# Designing a minibinder for lumazine synthase

The target is 6,7-dimethyl-8-ribityllumazine synthase from Actinomycetota: MSSYSEAEAQAYSGSLKVAENDAYVLVASRYNDFITRELIDGVTNGLKFYGASEKNIELVRVPGAMEIPLAAKWLAATGRYCAIICLGSVIRGATTHYEVVVNACSEGVARVGLESGVPTIFGVLTTENIEQAIERSEMTLGNKGHEFAATAIEMVALKRSI

The starting design is a 69-residue helical minibinder: ETYSAREKRLLYFFARAAYSRYAEEDAAQFARYLTDEQLALIRRFFEENNNPDYTAFFQLLLKFRAAQR

Modelled complex:
Amino acid sequence: MSSYSEAEAQAYSGSLKVAENDAYVLVASRYNDFITRELIDGVTNGLKFYGASEKNIELVRVPGAMEIPLAAKWLAATGRYCAIICLGSVIRGATTHYEVVVNACSEGVARVGLESGVPTIFGVLTTENIEQAIERSEMTLGNKGHEFAATAIEMVALKRSI
Amino acid sequence: ETYSAREKRLLYFFARAAYSRYAEEDAAQFARYLTDEQLALIRRFFEENNNPDYTAFFQLLLKFRAAQR
Repeated sequence: MSSYSEAEAQAYSGSLKVAENDAYVLVASRYNDFITRELIDGVTNGLKFYGASEKNIELVRVPGAMEIPLAAKWLAATGRYCAIICLGSVIRGATTHYEVVVNACSEGVARVGLESGVPTIFGVLTTENIEQAIERSEMTLGNKGHEFAATAIEMVALKRSI
Repeated sequence: ETYSAREKRLLYFFARAAYSRYAEEDAAQFARYLTDEQLALIRRFFEENNNPDYTAFFQLLLKFRAAQR
């Protein structure tokens, strides 16, 4: 988000503050787990960096990206979580199956967020090869998990301010 | 000798997978996406290290790669 003066208009933005009892759930596919578990660590560390308590971070594992939207929908319906963070890695193979999985997962996750009103973050890596997936999940410069955590926190705060 | 930043990232993930309690699943999934060049890099790394866990994991990679043909 670009910086601008919010005092000049009725502007709403989310802060990067976590309330004491904010609960988060990570919905993480088991497929390509050598990538996905690094994303889980990145998100967990990101949430804790901004003040989330480890006891308020829950993890749900699903077989693959195709199963993420339904699990996210179940979790949203519980009312227990201020945000849901979907994690996975889909790496393009030799067939068109990649596009089917990516589209089903991304559209399903977006629908959960819109229908439930619970911030639902699409943190599933969609890459052309294993090297790109590694670059986006390595714990140093490239791990997108911190950004997914920050996005979740900001959306929760934004929702509360409006 | 020395490895590029790209090579180090791949080797780091590989070393992590070799010690994972899910090493067999990891090997199957790695084998699916590795190029021959990446496999050769990993072989060279394991030969330089003489680590039995890396050797065992590499054998799983070769097994799954052959099975995917």

The site on the target combines the nonpolar side chains of Phe34, Ile35, Ile91, Ile130 and Ile134 with the polar Tyr31 and Asn32. Its charged residues are mostly acidic, including Asp33, Glu38, Glu131, Glu135 and Glu138, although Arg30 and Arg37 are basic.

All structures and binding effects here are computed, and none has been checked by experiment. Each candidate mutates the current lead, the best binder design so far.

## Phe13→Gly

Phe13, in the binder's first helix, lies against target Ile35, Glu38, Ile134, Ser137 and Glu138. What happens when glycine replaces it?

Result: The mutation is computed to be unfavorable, and the starting design remains the current lead. The binder can no longer be placed reliably on the target. Glycine removes the ring's nonpolar surface and may also loosen the helix.

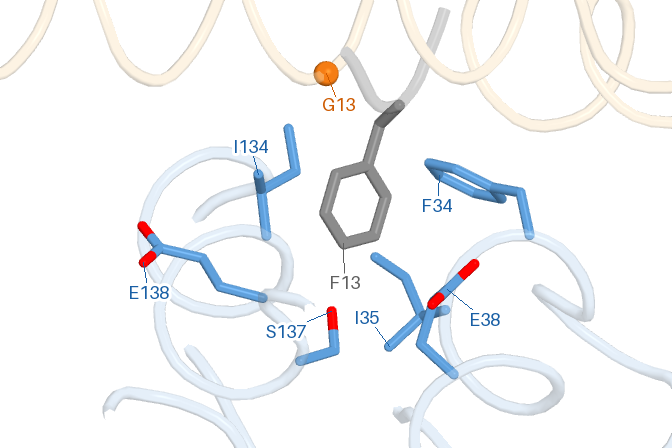
Phe13→Gly near target Phe34, Ile35 and Ile134, with the old side chain in gray, the new residue in orange and target residues in blue. Dashes in these pictures mark polar contacts in a single prediction; the discussion ignores those that don't recur across predictions.

## Gln38→His

Gln38, in the binder's third helix, only grazes target Ile130 and Glu131. How does histidine compare?

Result: This candidate is superior by the score and becomes the current lead. His38 rests against target Glu131 and hydrogen-bonds to it. The rigid ring probably presents a donor to the carboxylate better than flexible glutamine does.

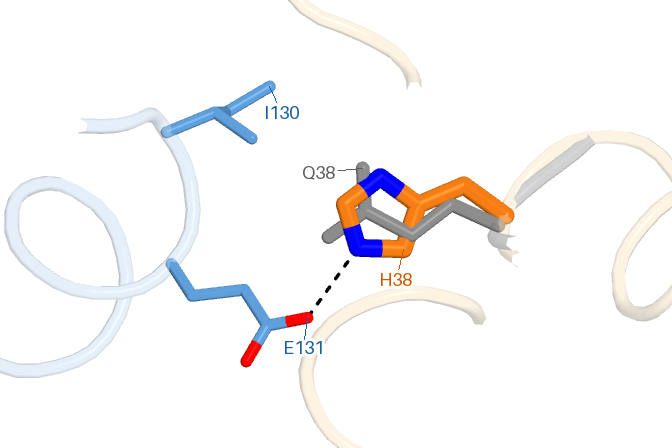
Gln38→His beside target Ile130 and Glu131.

## Arg6→Trp and Tyr33→Asp

Binder Arg6, in the first helix, forms a salt bridge with target Glu131, while binder Tyr33, in the second, touches target Ile91 and Ile130. What follows from tryptophan at 6 and aspartate at 33?

Result: The calculation strongly disfavors the pair, which is dropped. No dependable binding arrangement emerges. Losing the salt bridge and putting a charge beside isoleucines could both be costly, but their effects cannot be separated.

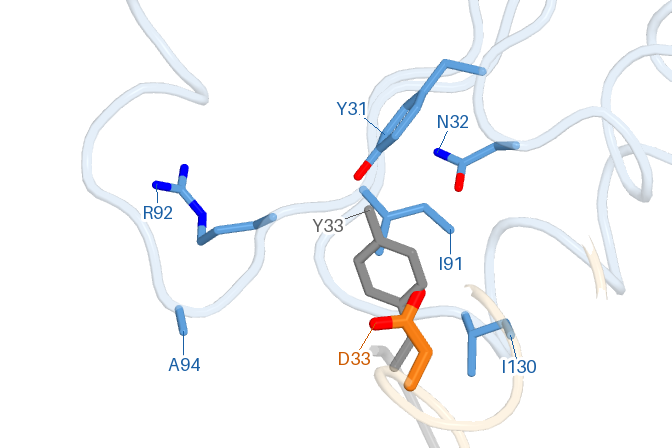
Tyr33→Asp among target Tyr31, Asn32, Ile91 and Ile130.

## Arg32→Lys

Arg32, in the binder's second helix, leans on target Tyr31 and hydrogen-bonds to it. Does a switch to lysine matter?

Result: The score is essentially unchanged, and Arg32 stays. Lysine keeps the hydrogen bond without the packing, suggesting that arginine's broad end adds little here.

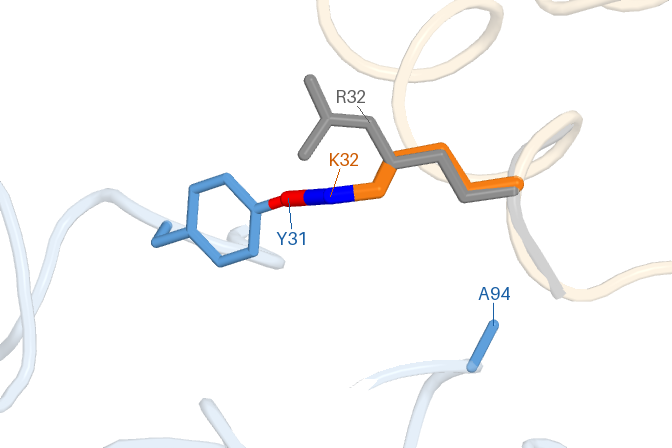
Arg32→Lys with target Tyr31 and Ala94.

## Asp26→Lys and Gln29→Phe

In the second helix, binder Asp26 forms a salt bridge with target Arg37. Binder Gln29 touches target Tyr31 and Phe34 and hydrogen-bonds to the target backbone at Asn32 and Asp33. How do lysine at 26 and phenylalanine at 29 fare?

Result: Far inferior by the score, this candidate is set aside. Its position on the target is uncertain. Lysine may repel target Arg37, and phenylalanine cannot replace glutamine's hydrogen bonds, so either or both could be responsible.

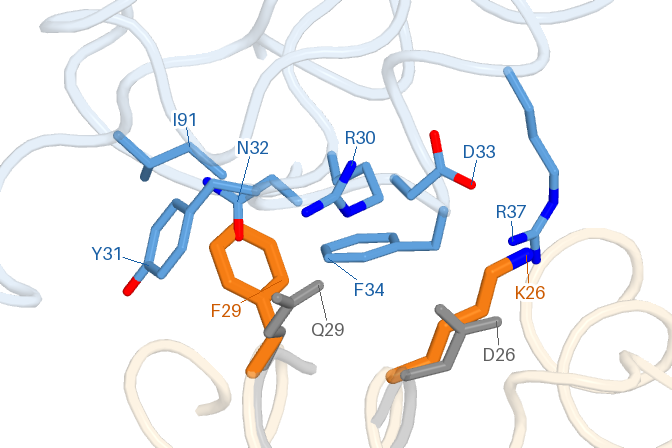
Asp26→Lys and Gln29→Phe laid onto the earlier design's pose, near target Asn32, Asp33, Phe34 and Arg37.

## Phe13→Arg

In the current lead, Phe13 contacts target Phe34, Ile35, Glu38, Ile134, Ser137 and Glu138. How does arginine suit this mix of nonpolar and acidic neighbors?

Result: Arginine is disfavored by the calculation, so Phe13 stays. Arg13 touches target Phe34 and Ile134 and hydrogen-bonds to their backbones and to Ser137, but forms no salt bridge. These bonds probably fail to repay the cost of partly burying a charge in place of a ring.

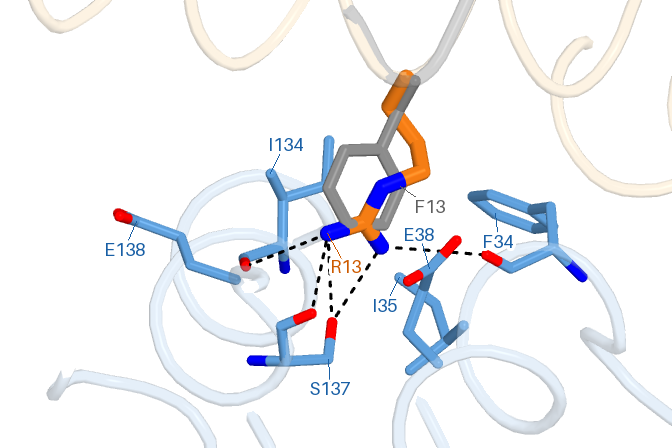
Phe13→Arg among target Phe34, Glu38, Ile134 and Ser137.

## Tyr33→Trp

Binder Tyr33 sits against target Ile91 and Ile130. What does the larger ring system of tryptophan do?

Result: The mutation is computed to be favorable and joins the current lead. Trp33 keeps the isoleucine contacts, reaches target Tyr31 and hydrogen-bonds to target Asn32, against which binder Gln29 now also rests. Fuller coverage of this partly polar patch may explain the gain.

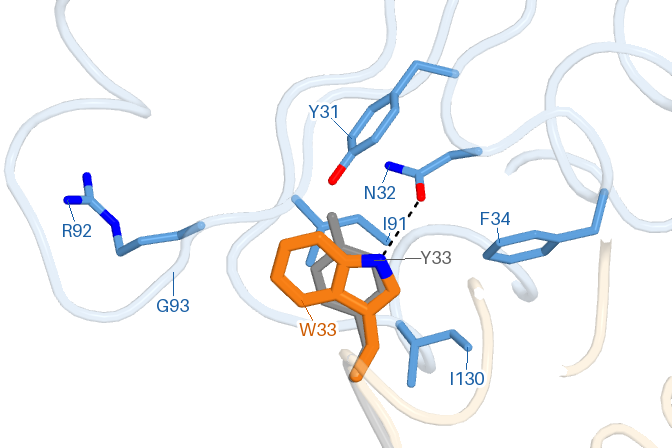
Tyr33→Trp beside target Tyr31, Asn32, Ile91 and Ile130.

## Asp26→Glu

Binder Asp26 touches target Phe34 and pairs with target Arg37. What if glutamate carries the same charge one carbon farther out?

Result: Glutamate is inferior by the score, and Asp26 is retained. The old contacts survive, but Glu26 approaches target Asp33, and binder Arg16 comes close to target Arg37. Repulsion between like charges is the likely cost.

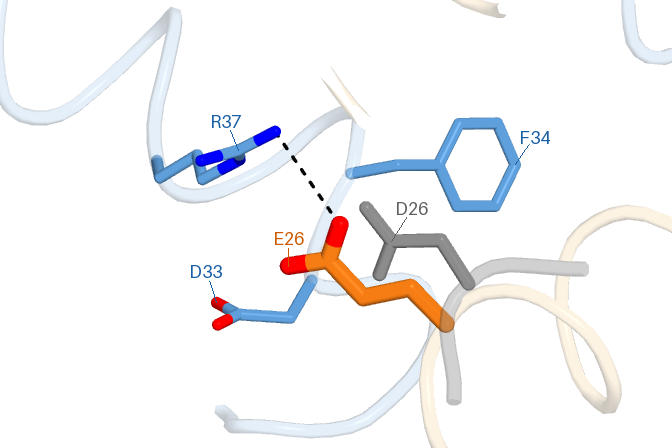
Asp26→Glu with target Asp33, Phe34 and Arg37.

## Phe30→Met

Phe30, in the binder's second helix, meets target Phe34. How does methionine perform in its place?

Result: The calculation favors Met30, which is carried forward. It still meets target Phe34, and binder Arg16 gains contact with target Met139. A flexible nonpolar chain may fit more easily, although the contacts give no clear explanation.

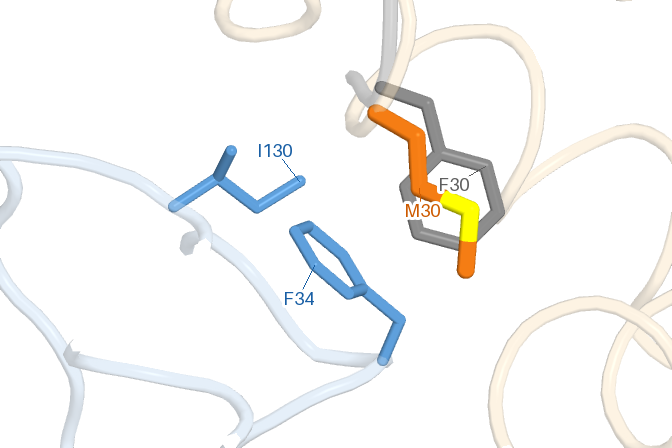
Phe30→Met near target Phe34 and Ile130.

## Gln29→His

Binder Gln29 now lies against target Asn32 and Phe34 and hydrogen-bonds to the target backbone at Asn32 and Asp33. What is the effect of histidine here?

Result: It is computed to be strongly unfavorable, and Gln29 stays. His29 touches target Tyr31 and keeps the interactions with Asn32, but loses those with Asp33 and Phe34. Contacts along the first helix also shift, with binder Phe13 leaving target Phe34. Glutamine's reach and amide geometry seem to match this stretch of backbone better.

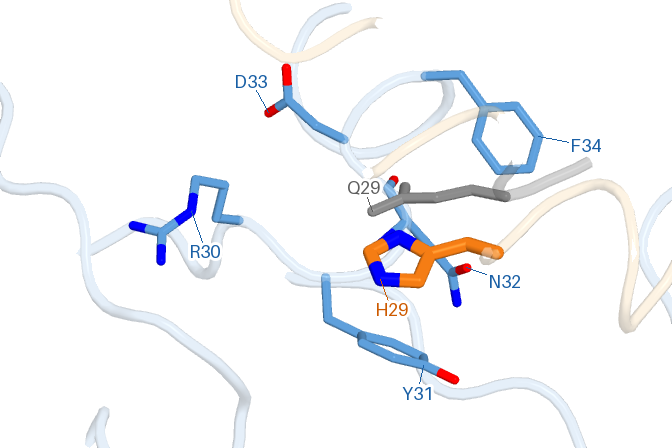
Gln29→His along target Tyr31, Asn32, Asp33 and Phe34.

## Trp33→Tyr

Binder Trp33 covers target Tyr31, Ile91 and Ile130 and hydrogen-bonds to target Asn32. With Met30 in place, what does returning to tyrosine do?

Result: The two designs are about level by the score, so the current lead keeps Trp33. Tyr33 hydrogen-bonds to target Tyr31 and touches target Asn32, Ile91 and Ile130, while binder Gln29 loses its backbone bond to Asn32. Tryptophan's earlier advantage apparently depends on the surrounding sequence.

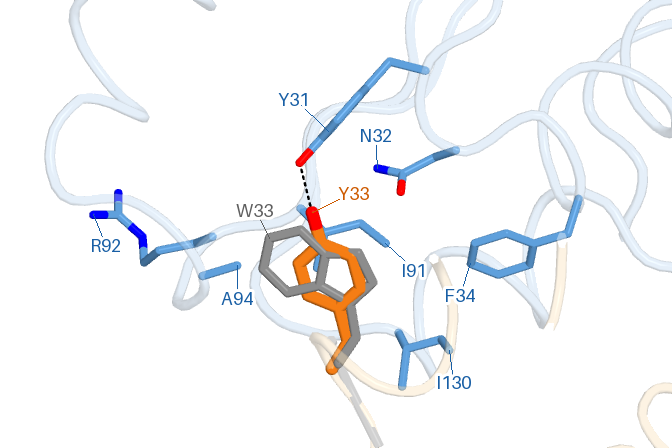
Trp33→Tyr among target Tyr31, Asn32, Ile91 and Ile130.

## Tyr12→Arg and Trp33→Tyr

Tyr12, in the binder's first helix, touches target Met139, and binder Trp33 still engages target Tyr31, Asn32, Ile91 and Ile130. What happens when arginine at 12 accompanies tyrosine at 33?

Result: The pair is favored by the calculation, and both mutations enter the current lead. Arg12 forms a salt bridge with target Glu138, while Tyr33 rests on target Asn32, Ile91 and Ile130. Because Trp33→Tyr alone is roughly neutral, the gain probably comes from bringing a positive charge to this acidic surface.

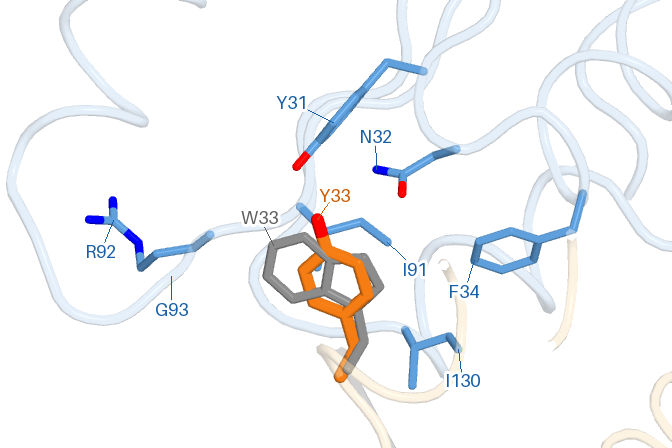
Trp33→Tyr near target Tyr31, Asn32, Ile91 and Ile130.

## Phe13→Val

Binder Phe13 now nestles among target Phe34, Ile35 and Ile134. How does the smaller, branched valine compare?

Result: Valine is computed to be unfavorable and is not kept. It reaches only target Ile134, and binder Arg16 ends up near the like charge of target Arg37. Valine is probably too short to span the patch, and it is also less suited to a helix.

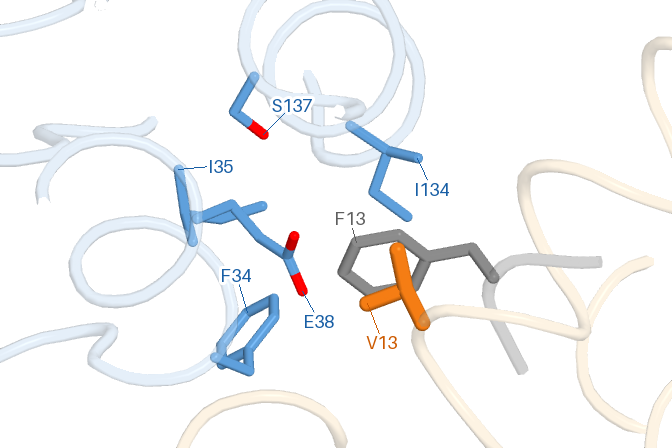
Phe13→Val beside target Phe34, Ile35 and Ile134.

## Phe13→Ala

Alanine is small and readily forms helices. What happens when it replaces binder Phe13 against target Phe34, Ile35 and Ile134?

Result: This candidate is inferior by the score, leaving the current lead unchanged. Ala13 touches only target Ile134, which suggests that lost nonpolar contact matters more here than helix preference.

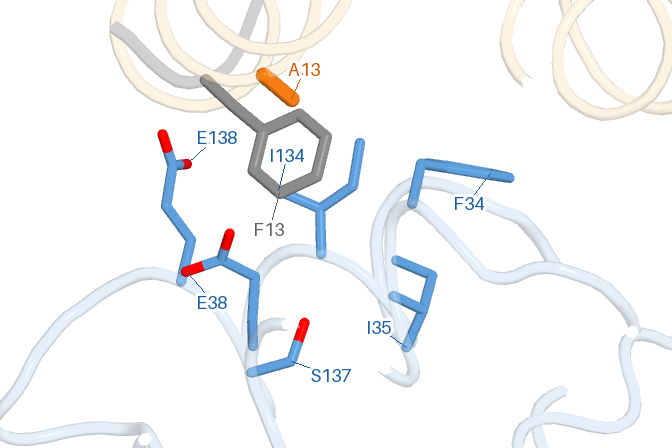
Phe13→Ala with target Phe34, Ile35 and Ile134.

## Ala5→Arg

Ala5, in the binder's first helix, has no lasting contact with the target. Does a long, positive arginine change anything?

Result: The mutation is computed to be about neutral, and Ala5 stays. Arg5 finds no steady partner either, so added charge seems to offer little unless it reaches an acidic group.

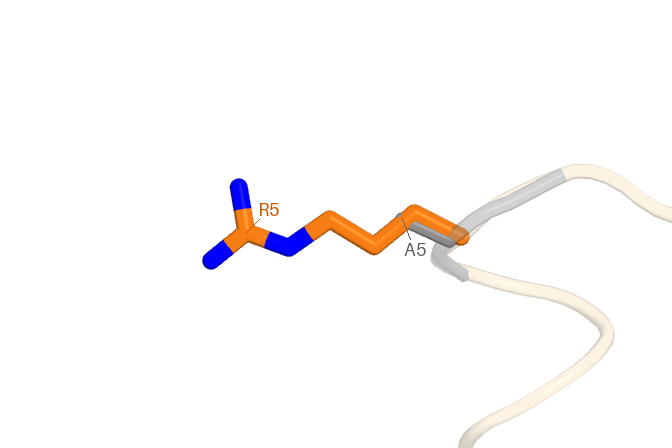
Ala5→Arg, with no target residue close enough to be drawn.

## Arg9→Leu and Phe13→Tyr

In the first helix, binder Arg9 lies along target Glu135 and Glu138, and binder Phe13 meets target Phe34, Ile35 and Ile134. How do leucine at 9 and tyrosine at 13 fare together?

Result: The combination is disfavored by the calculation and is discarded. Leu9 touches target Ile134 and Glu138. Tyr13 keeps the ring's contacts and adds hydrogen bonds to target Ser137 and the Glu138 backbone, so the contacts do not readily explain the loss. Removing a positive charge or burying a hydroxyl could be responsible, but neither mutation is tested alone.

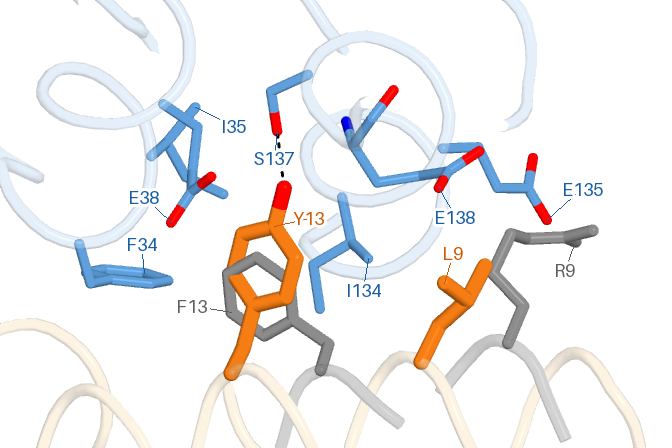
Arg9→Leu and Phe13→Tyr near target Phe34, Ile134, Glu135, Ser137 and Glu138.

## Phe13→Leu

Leucine is bulky and nonpolar but has no ring. How does it serve where binder Phe13 contacts target Phe34, Ile35 and Ile134?

Result: By the score, leucine is inferior, and Phe13 remains. Leu13 touches target Glu38 and Ile134 but misses Phe34 and Ile35. Binder Arg12 gains a salt bridge with target Glu38, while binder Arg16 nears the like charge of target Arg37. A flat ring appears to cover the nonpolar patch better.

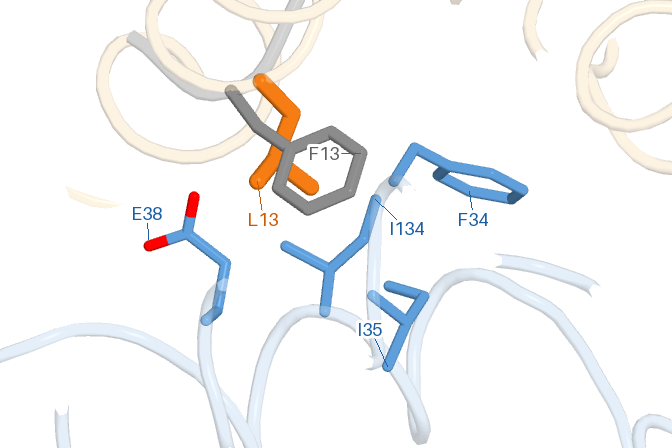
Phe13→Leu with the old binder laid onto the new pose, beside target Phe34, Ile35, Glu38 and Ile134.

## The final design

The best design overall is the candidate made with Tyr12→Arg and Trp33→Tyr: ETYSAREKRLLRFFARAAYSRYAEEDAAQMARYLTDEHLALIRRFFEENNNPDYTAFFQLLLKFRAAQR

It differs from the start by Tyr12→Arg, Phe30→Met and Gln38→His, since position 33 has returned to tyrosine. It is far superior to the starting design by the score, and its interface is predicted with confidence.

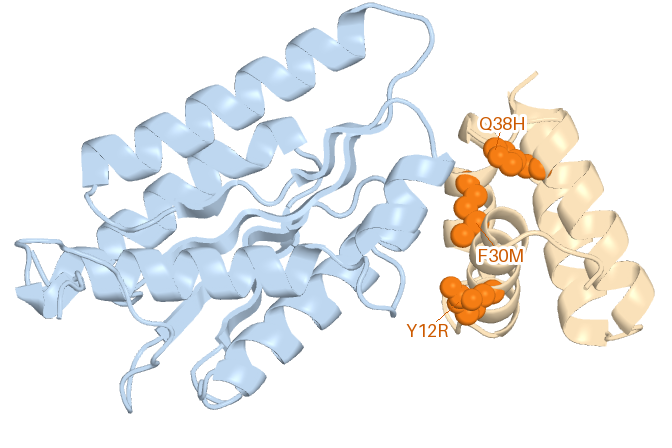
The final complex, with the target in pale blue, the binder in pale orange and side chains that differ from the start as orange spheres.

## What this target wants from a binder

The predictions favor a nonpolar center, with binder Phe13 against target Phe34, Ile35 and Ile134, and binder Met30 against target Phe34 and Ile130. Binder position 33 suits an aromatic residue over target Ile91 and Ile130, with tyrosine and tryptophan comparable once Met30 is present.

Around that center, they favor polar side chains of suitable reach: binder Gln29 at the target's Asp33 backbone, binder His38 at target Glu131, and the short binder Asp26 at target Arg37. Binder Arg6, Arg12 and Arg16 pair with target Glu131, Glu138 and Glu38, respectively. Position 32 accepts arginine or lysine, and a positive charge at position 5 adds no clear benefit.

The predictions argue against small, aliphatic or positively charged replacements for Phe13, histidine at 29 and a longer acid at 26. They also disfavor Arg6→Trp with Tyr33→Asp, Asp26→Lys with Gln29→Phe, and Arg9→Leu with Phe13→Tyr, although those mutations are judged only as pairs.